# Changes to a nanobody against a Maribellus cyclase

The target is a cyclase from Maribellus, possibly a single domain of the protein.

Target sequence: MIASFVKHKVDNFEAWKKVYEEFSKVRKEKGVIGASVLQEISDPETVIVVHEFDNLDVASRFFESEELKNAMKNAGVQGQPEIWIGNVKERTPF

Starting nanobody (VHH), numbered sequentially along the chain: QVQLVESGGGLVQPGRSLRLSCAASGYDISNAMVAWYRQAPGKQRELVASINSSGNTVYADSVKGRFTISRDNGKNTVYLQMNSLKPEDTAVYYCNVILEDYWGQGTQVTVSS

Here is the predicted structure of the unmutated complex.
């Protein structure tokens, strides 16, 4: 299982979140199997999005999709996102 | 105006090495995730390797242990060192800034005896 972490600045968190929620069906269709949205504690307009995927091929197709690129534009994403991709080796639900 | 220019492709024998370069202009790749993709005739484009701003790397299973992606932010350039080349590696290789619409024109790699 693969997790991606994408950090980006947005124009407005509430406006971004609305577009993000409207994108839910496309996320499922593109193979996102889990999602978390984090707002940076010290900056409300910095968002970290965590997505989970079955494998790297699914994740890479999601990242190159035109639907995602259009959604990011509509959501008011600023500048370059910072991205991490990793294998999920352990999850402990304490 | 953003340009990505791939270079370093060519015709090589199996088992040999090539080093690809992706030079960016009009865009600072220091904070970007940059990837190499390849597309063989009649096949879908596939991810080969990616490197993020912190140096975290990801490789397709078919190239693990043979290919190494690296970056030189001072030259605004990303590299793909391709060792132990196989005929199956024959493709046009493209670099891309992940989550952006910035693609190069590609460089041909042909592995044939």
């Amino acid at each position: 299982m693969i997790a991606s972490f994408v950090k980006h600045k947005v124009d407005n968190f509430e406006a971004w979140k609305k577009v993000y929620e409207e994108f839910s069906k496309v996320r499922k269709e593109k193979g996102v199997i889990g999602a978390s949205v984090l707002q940076e504690i010290s900056d409300p307009e910095t968002v970290i999005v965590v997505h989970e995927f079955d494998n790297l091929d699914v994740a890479s197709r999601f990242f190159e999709s035109e639907e995602l690129k259009n959604a990011m534009k509509n959501a008011g994403v600023q500048g370059q996102p910072e991205i991490w991709i990793g294998n999920v080796k352990e999850r402990t639900p304490f | 105006q953003v340009q990505l220019v791939e270079s370093g492709g060519g015709l090589v024998q199996p088992g040999r090495s090539l080093r690809l370069s992706c030079a960016a202009s009009g865009y600072d790749i220091s904070n970007a995730m940059v990837a190499w993709y390849r597309q063989a005739p009649g096949k879908q484009r596939e991810l080969v390797a990616s490197i993020n701003s912190s140096g975290n790397t990801v490789y397709a299973d078919s190239v693990k242990g043979r290919f190494t992606i690296s970056r030189d932010n001072g030259k605004n350039t990303v590299y793909l060192q391709m060792n132990s080349l196989k005929p199956e590696d024959t493709a046009v290789y493209y670099c891309n800034v992940i989550l952006e619409d910035y693609w190069g024109q590609g460089t041909q790699v042909t592995v044939s005896s």

All structures and binding outcomes here are computed predictions, not measurements.

## S54H+N56S

Both changes lie in the binder's CDR2, where Ser54 only grazes the target's Trp84 and Asn56 its Ile85. Together, S54H+N56S strengthen predicted binding over the starting design, and this variant becomes the baseline.

His54 hydrogen-bonds to the target's Glu82 and rests against Trp84, while Ser56 lightly contacts Trp84. A histidine ring offers both polar nitrogens and a flat face, which plausibly suits a strand displaying an acid and an aromatic. The new contacts point to His54, but neither change is tested alone.

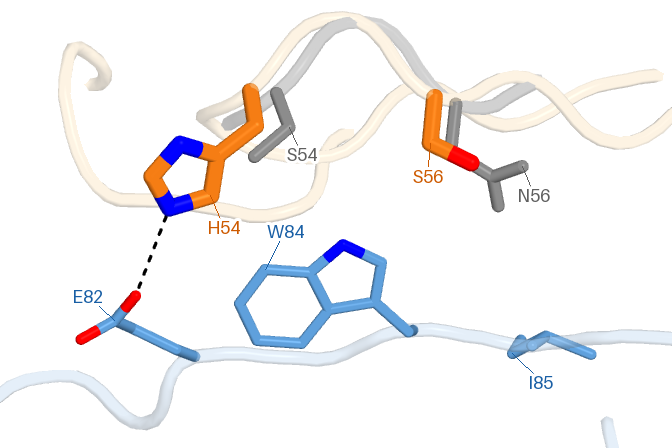
S54H+N56S near the target's Glu82, Trp84 and Ile85, with old side chains in gray, new ones in orange and target residues in blue. Each close-up shows one of several predicted models, with close polar atoms joined by dashes; the text goes by what most predictions agree on, which may be fewer bonds.

## N31G+D101G

The binder's Asn31, in CDR1, brushes the target's Gln80 and Pro81. Its Asp101, in CDR3, forms a salt bridge with the target's Lys69 but also lies near the like-charged Glu66. In the model, this variant's engagement with the target intensifies, and both changes join the baseline.

Gly31 keeps the same faint contacts, and Gly101 only skims Lys69. In the binder's framework, Tyr37 now leans on the target's Ser60 and hydrogen-bonds to its backbone, Trp103 meets the target's Glu64, and Gln44 loses contact with the target's Arg61. Relief from repulsion and a better-seated framework may outweigh the lost salt bridge, though the credit cannot be divided between the glycines.

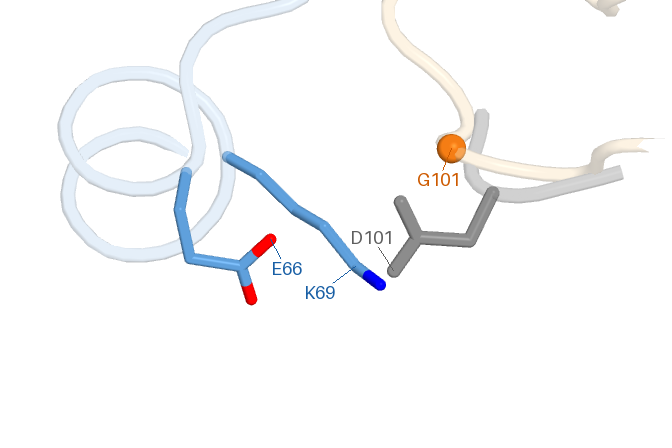
D101G beside the target's Glu66 and Lys69.

## G31S

The binder's Gly31 sits at the edge of the target's Gln80 and Pro81. The prediction for G31S suggests poorer binding, so the baseline stands.

Ser31 makes the same marginal contacts, which leaves the drop unexplained by the interface. CDR1 may need a backbone shape that glycine adopts more easily than other residues.

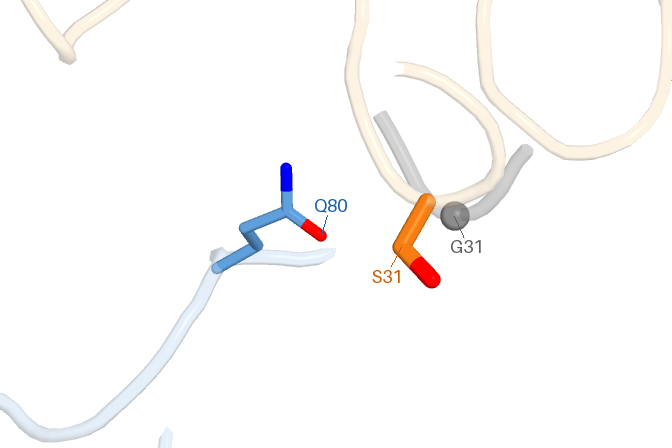
G31S beside the target's Gln80.

## V58Y

Val58, in the binder's CDR2, nestles against the target's Leu56 and Ile85. As for V58Y, the binder is predicted to end up binding far worse, and valine stays.

The model cannot place this variant reliably, so its contacts are unknown. A likely reason is that the hydrophobic patch between a target helix and strand fits a compact side chain and lacks room for a tyrosine ring.

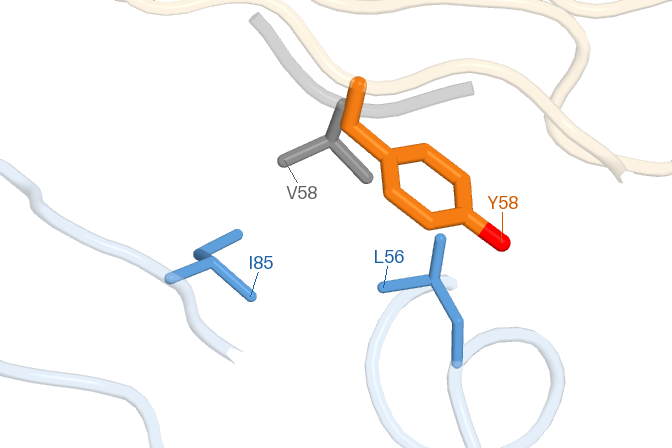
V58Y with the target's Leu56 and Ile85.

## G31N+H54N

This variant restores the binder's original Asn31, where glycine brushes the target's Gln80 and Pro81. It also replaces His54, which contacts the target's Glu82 and Trp84. With G31N+H54N in place, the target is predicted to be engaged far worse than by the baseline, and neither change is kept.

Asn31 remains peripheral, and Asn54 finds no stable partner. The binder's Leu99 also loses the target's Phe63 and Leu68, although Gln44 regains the target's Arg61. Losing the histidine contacts and some hydrophobic burial probably hurts, and giving up Gly31 may add to the cost.

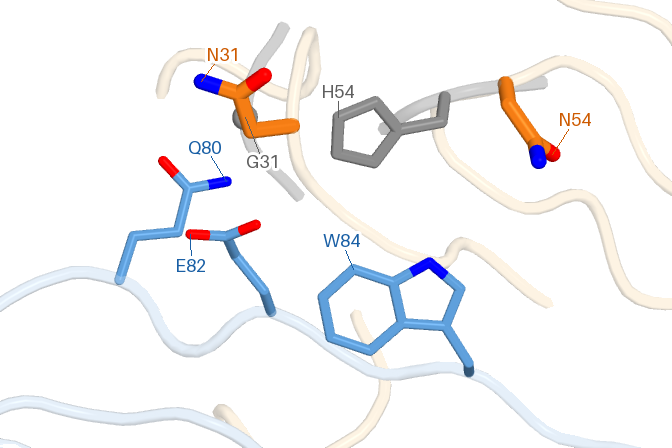
G31N+H54N with the target's Gln80, Glu82 and Trp84.

## E100H+G101E

In the binder's CDR3, Glu100 lightly contacts the target's Lys69, Gly79, Gln80 and Pro81, and Gly101 skims Lys69. The modelled interaction of this variant loses a great deal of strength against the baseline, which is retained.

His100 makes a backbone hydrogen bond with Lys69, while Glu101 hardly reaches that residue. The binder's Tyr37 loses both its hydrogen bond and its packing with the target's Ser60. An acid at 101 may unsettle the framework's fit, since those contacts are also missing with the original Asp101, but His100 could contribute too.

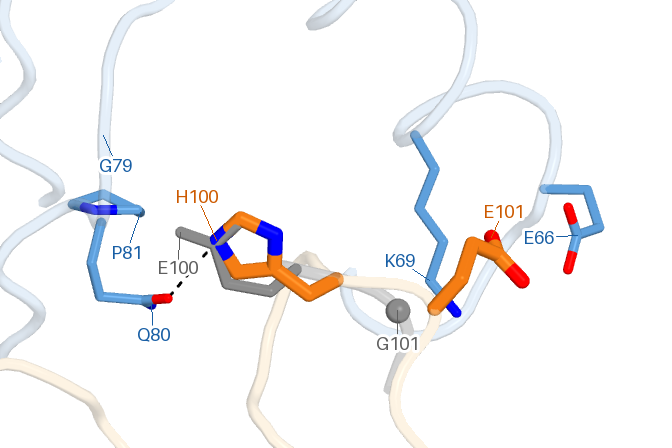
E100H+G101E with the target's Glu66, Lys69, Gly79, Gln80 and Pro81.

## N52I

Asn52, in the binder's CDR2, hydrogen-bonds to the backbone of the target's Ile83. N52I in the binder greatly weakens predicted binding and is not carried forward.

No dependable bound structure emerges. Isoleucine's side chain cannot form hydrogen bonds, so it would probably cover a polar backbone group on the target's strand while leaving it without a partner.

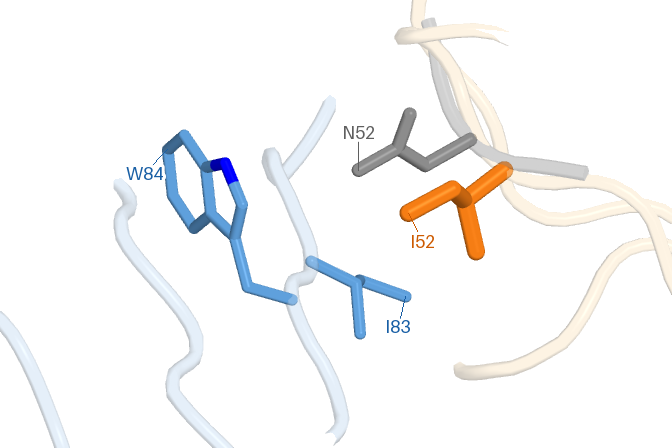
N52I with the target's Ile83 and Trp84.

## I98V

Ile98, in the binder's CDR3, lies against the target's Phe63 and Ile83. This variant's computed engagement with the target intensifies, and Val98 enters the baseline.

Valine keeps both hydrophobic contacts with one carbon fewer, and the binder's Gln44 again meets the target's Arg61. The smaller branched side chain may relieve crowding and let the two surfaces settle together.

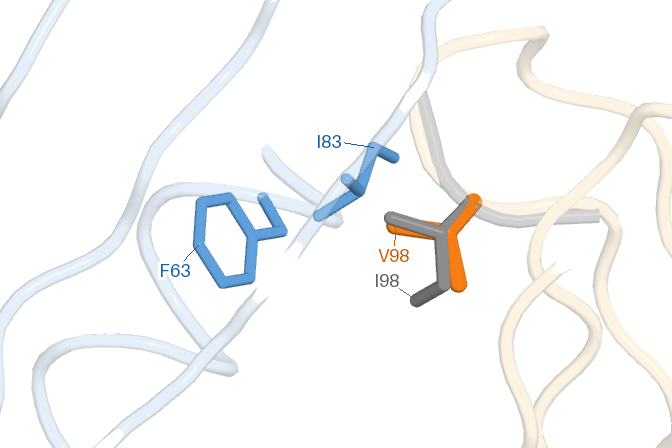
I98V with the target's Phe63 and Ile83.

## D28Y+S56E

The binder's Asp28, in CDR1, makes a backbone hydrogen bond with the target's Gln80. Its Ser56 rests against the target's Trp84 in the current baseline. Modelling D28Y+S56E suggests poorer binding, and both changes are dropped.

Tyr28 preserves the hydrogen bond, as a backbone interaction allows, but adds no contact. Glu56 only grazes Trp84. A long, charged side chain may sit less well against the indole than serine does, though the effect of Tyr28 is not separated out.

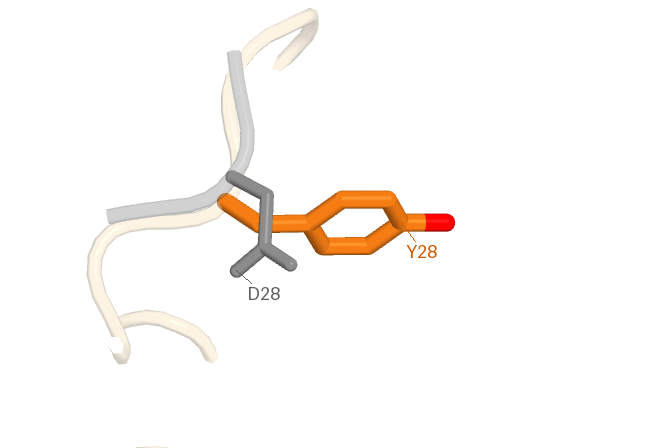
D28Y, with no target residue close enough to be drawn.

## E100L+G101E

The binder's Glu100 again starts from light contact with the target's Lys69 and Gly79 to Pro81, and Gly101 from light contact with Lys69. As for this pair, the binder is expected to bind far worse, leaving the baseline unchanged.

Leu100 finds little to bury itself against. Glu101 gains a salt bridge with the target's Lys73, and the binder's Ala32 meets the target's Gln80. However, the framework's Tyr37 and Trp103 lose their contacts with the target's Ser60 and Glu64, respectively. Both Glu101 variants thus lose the Tyr37 contacts, which suggests that framework fit matters more than a salt bridge here, although both also remove Glu100.

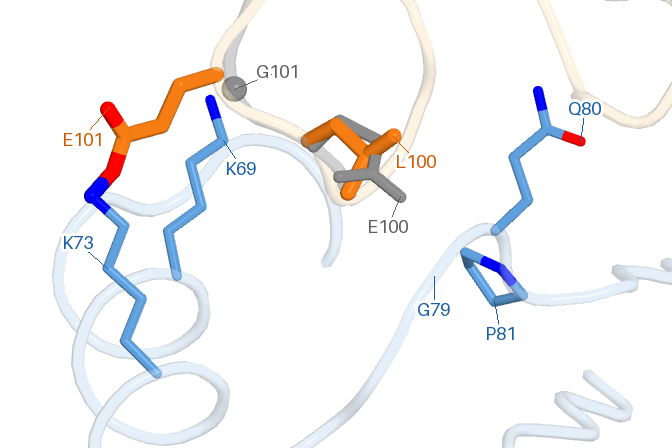
E100L+G101E with the target's Lys69, Lys73, Gly79, Gln80 and Pro81.

## I29D+S56T

Ile29, in the binder's CDR1, just reaches the target's Gln80, while the binder's Ser56 lies against the target's Trp84. With I29D+S56T in place, the target is predicted to be engaged worse than by the baseline, so neither is adopted.

Asp29 stays marginal, and Thr56 has only a faint contact with Trp84. Both replacements of Ser56 loosen this contact, hinting that a very small residue fits best. A charge in place of Ile29 could also disturb the loop's own packing.

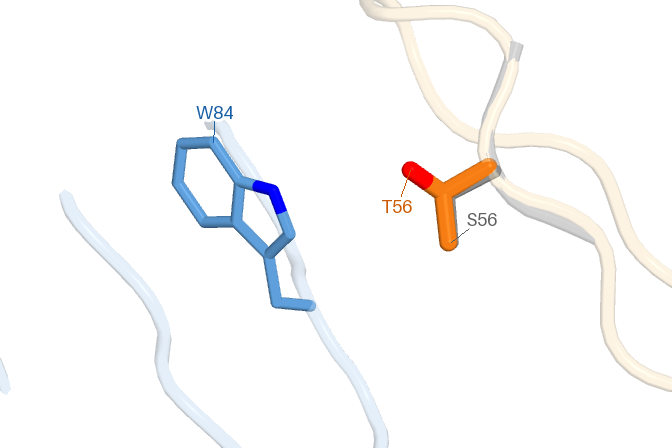
S56T beside the target's Trp84.

## G31L

Leucine replaces the binder's Gly31, which borders the target's Gln80 and Pro81. The variant's predicted interaction loses strength against the baseline, and glycine remains.

Despite its size, Leu31 contacts these residues only lightly. As with serine, the contacts do not account for the loss, and a backbone preference for glycine remains plausible.

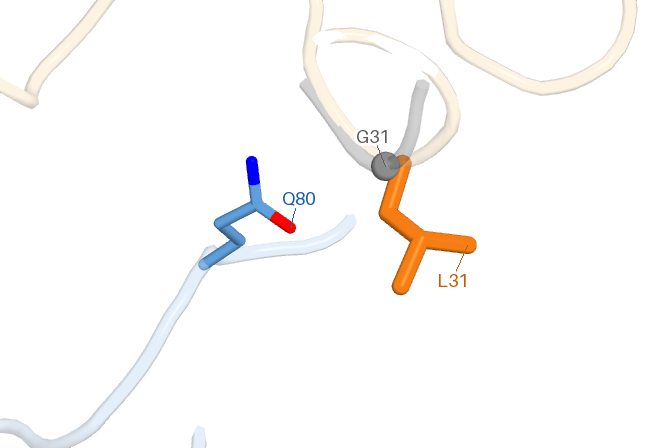
G31L beside the target's Gln80.

## G31T+M33R

Along with Gly31 at the edge of the target's Gln80 and Pro81, this variant changes the binder's Met33, a CDR1 residue lying across the target's Ile83 and Ile85. G31T+M33R weakens computed binding and is set aside.

Thr31 gains a hydrogen bond to Gln80. Arg33 keeps both isoleucine contacts and adds a hydrogen bond to the Ile83 backbone. These gains do not explain the result. Placing a charge on a hydrophobic patch, losing glycine's flexibility, or both may cost more than the new bonds return.

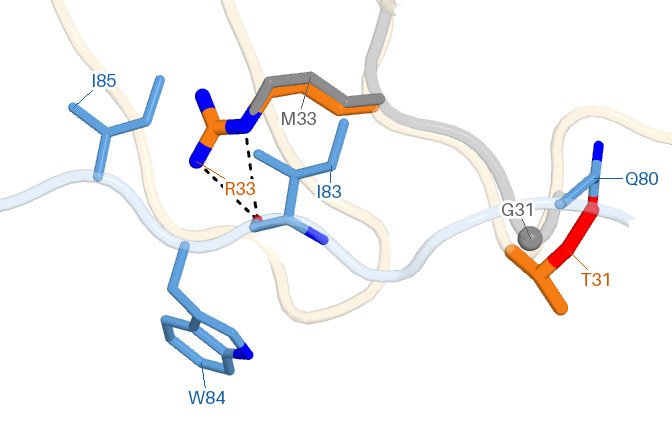
G31T+M33R with the target's Gln80, Ile83, Trp84 and Ile85.

## M33Y+G101L

The binder's Met33 covers the target's Ile83 and Ile85, and its Gly101 skims the target's Lys69. This variant's engagement with the target is predicted to fade sharply, and the baseline holds.

The model gives no trustworthy placement. A rigid tyrosine may fit poorly where flexible methionine adapts, and leucine may crowd a charged stretch of the target. Either change could be responsible.

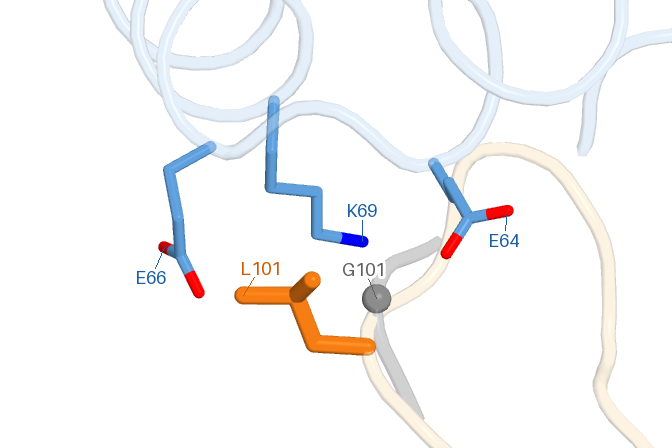
G101L with the target's Glu64, Glu66 and Lys69.

## G31R

Arginine takes the place of the binder's Gly31, next to the target's Gln80 and Pro81. The calculation for G31R suggests poorer binding, and the change is not kept.

Arg31 brushes those residues and the target's Glu82 without forming a salt bridge. Small polar, hydrophobic and charged replacements have each fared worse on their own, which points to glycine's backbone freedom or minimal size as the useful property.

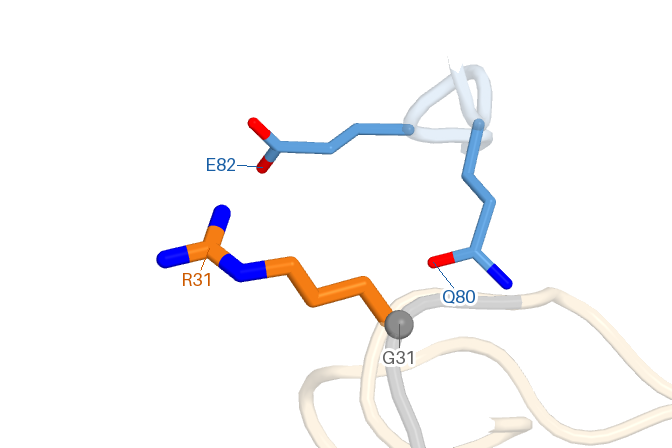
G31R with the target's Gln80 and Glu82.

## N52I+H54N

In the binder's CDR2, Asn52 hydrogen-bonds to the target's Ile83 backbone, and His54 engages the target's Glu82 and Trp84. As for N52I+H54N, the binder is predicted to bind far worse, and both baseline residues stay.

The bound arrangement is too uncertain to read contacts from. The loop probably loses its polar hold on the target's strand. Since N52I alone produces a large drop, this variant says little about H54N.

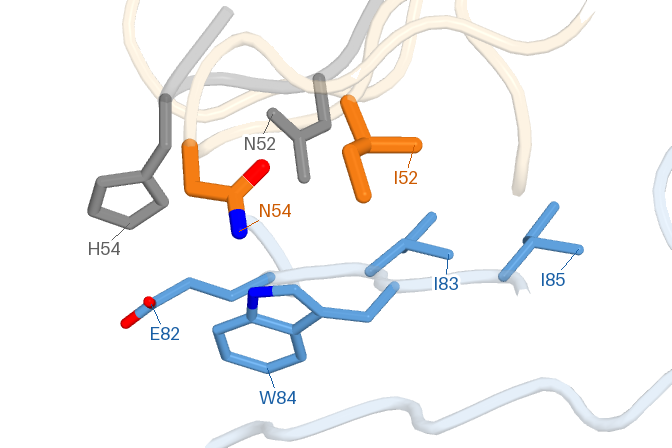
N52I+H54N with the target's Glu82, Ile83, Trp84 and Ile85.

## The resulting design

The best design carries N31G+S54H+N56S+I98V+D101G. It is predicted to bind far better than the starting nanobody, with moderate confidence in the modelled interface.

Final sequence: QVQLVESGGGLVQPGRSLRLSCAASGYDISGAMVAWYRQAPGKQRELVASINSHGSTVYADSVKGRFTISRDNGKNTVYLQMNSLKPEDTAVYYCNVVLEGYWGQGTQVTVSS

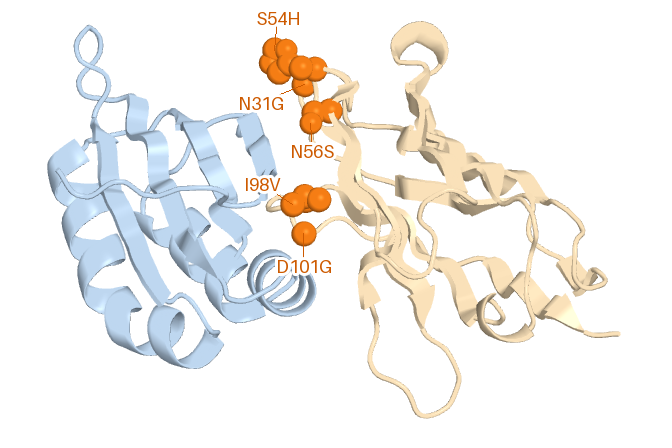
The final complex, with the target in pale blue, the binder in pale orange and the side chains that differ from the start as orange spheres.

## What this target wants from a binder

The predictions favor compact or flexible hydrophobic side chains at the center. The binder's Val98 meets the target's Phe63 and Ile83, Val58 meets Leu56 and Ile85, and Met33 covers both isoleucines. The binder's Leu99, never varied, reaches the target's Val6, Phe63, Leu68, Met72, Pro81 and Ile83.

Along the target's strand, the model favors polar partners: the binder's Asn52 for the Ile83 backbone, His54 for Glu82 and Trp84, and a small Ser56 beside Trp84. The binder's Tyr27 and Asp28 backbone hold the nearby Gln80. Its framework residues Tyr37, Gln44, Arg45, Leu47 and Trp103 cover the target's helical surface from Leu56 to Glu64, including a salt bridge between Arg45 and Glu64.

Glycine is favored at binder position 31 and, on evidence from paired changes only, at 101. The predictions argue against a bulky ring at 58, a hydrophobic replacement for Asn52 and, less directly, a charged or aromatic residue at 33. They also disfavor gaining a peripheral hydrogen bond or salt bridge at the expense of the framework's fit.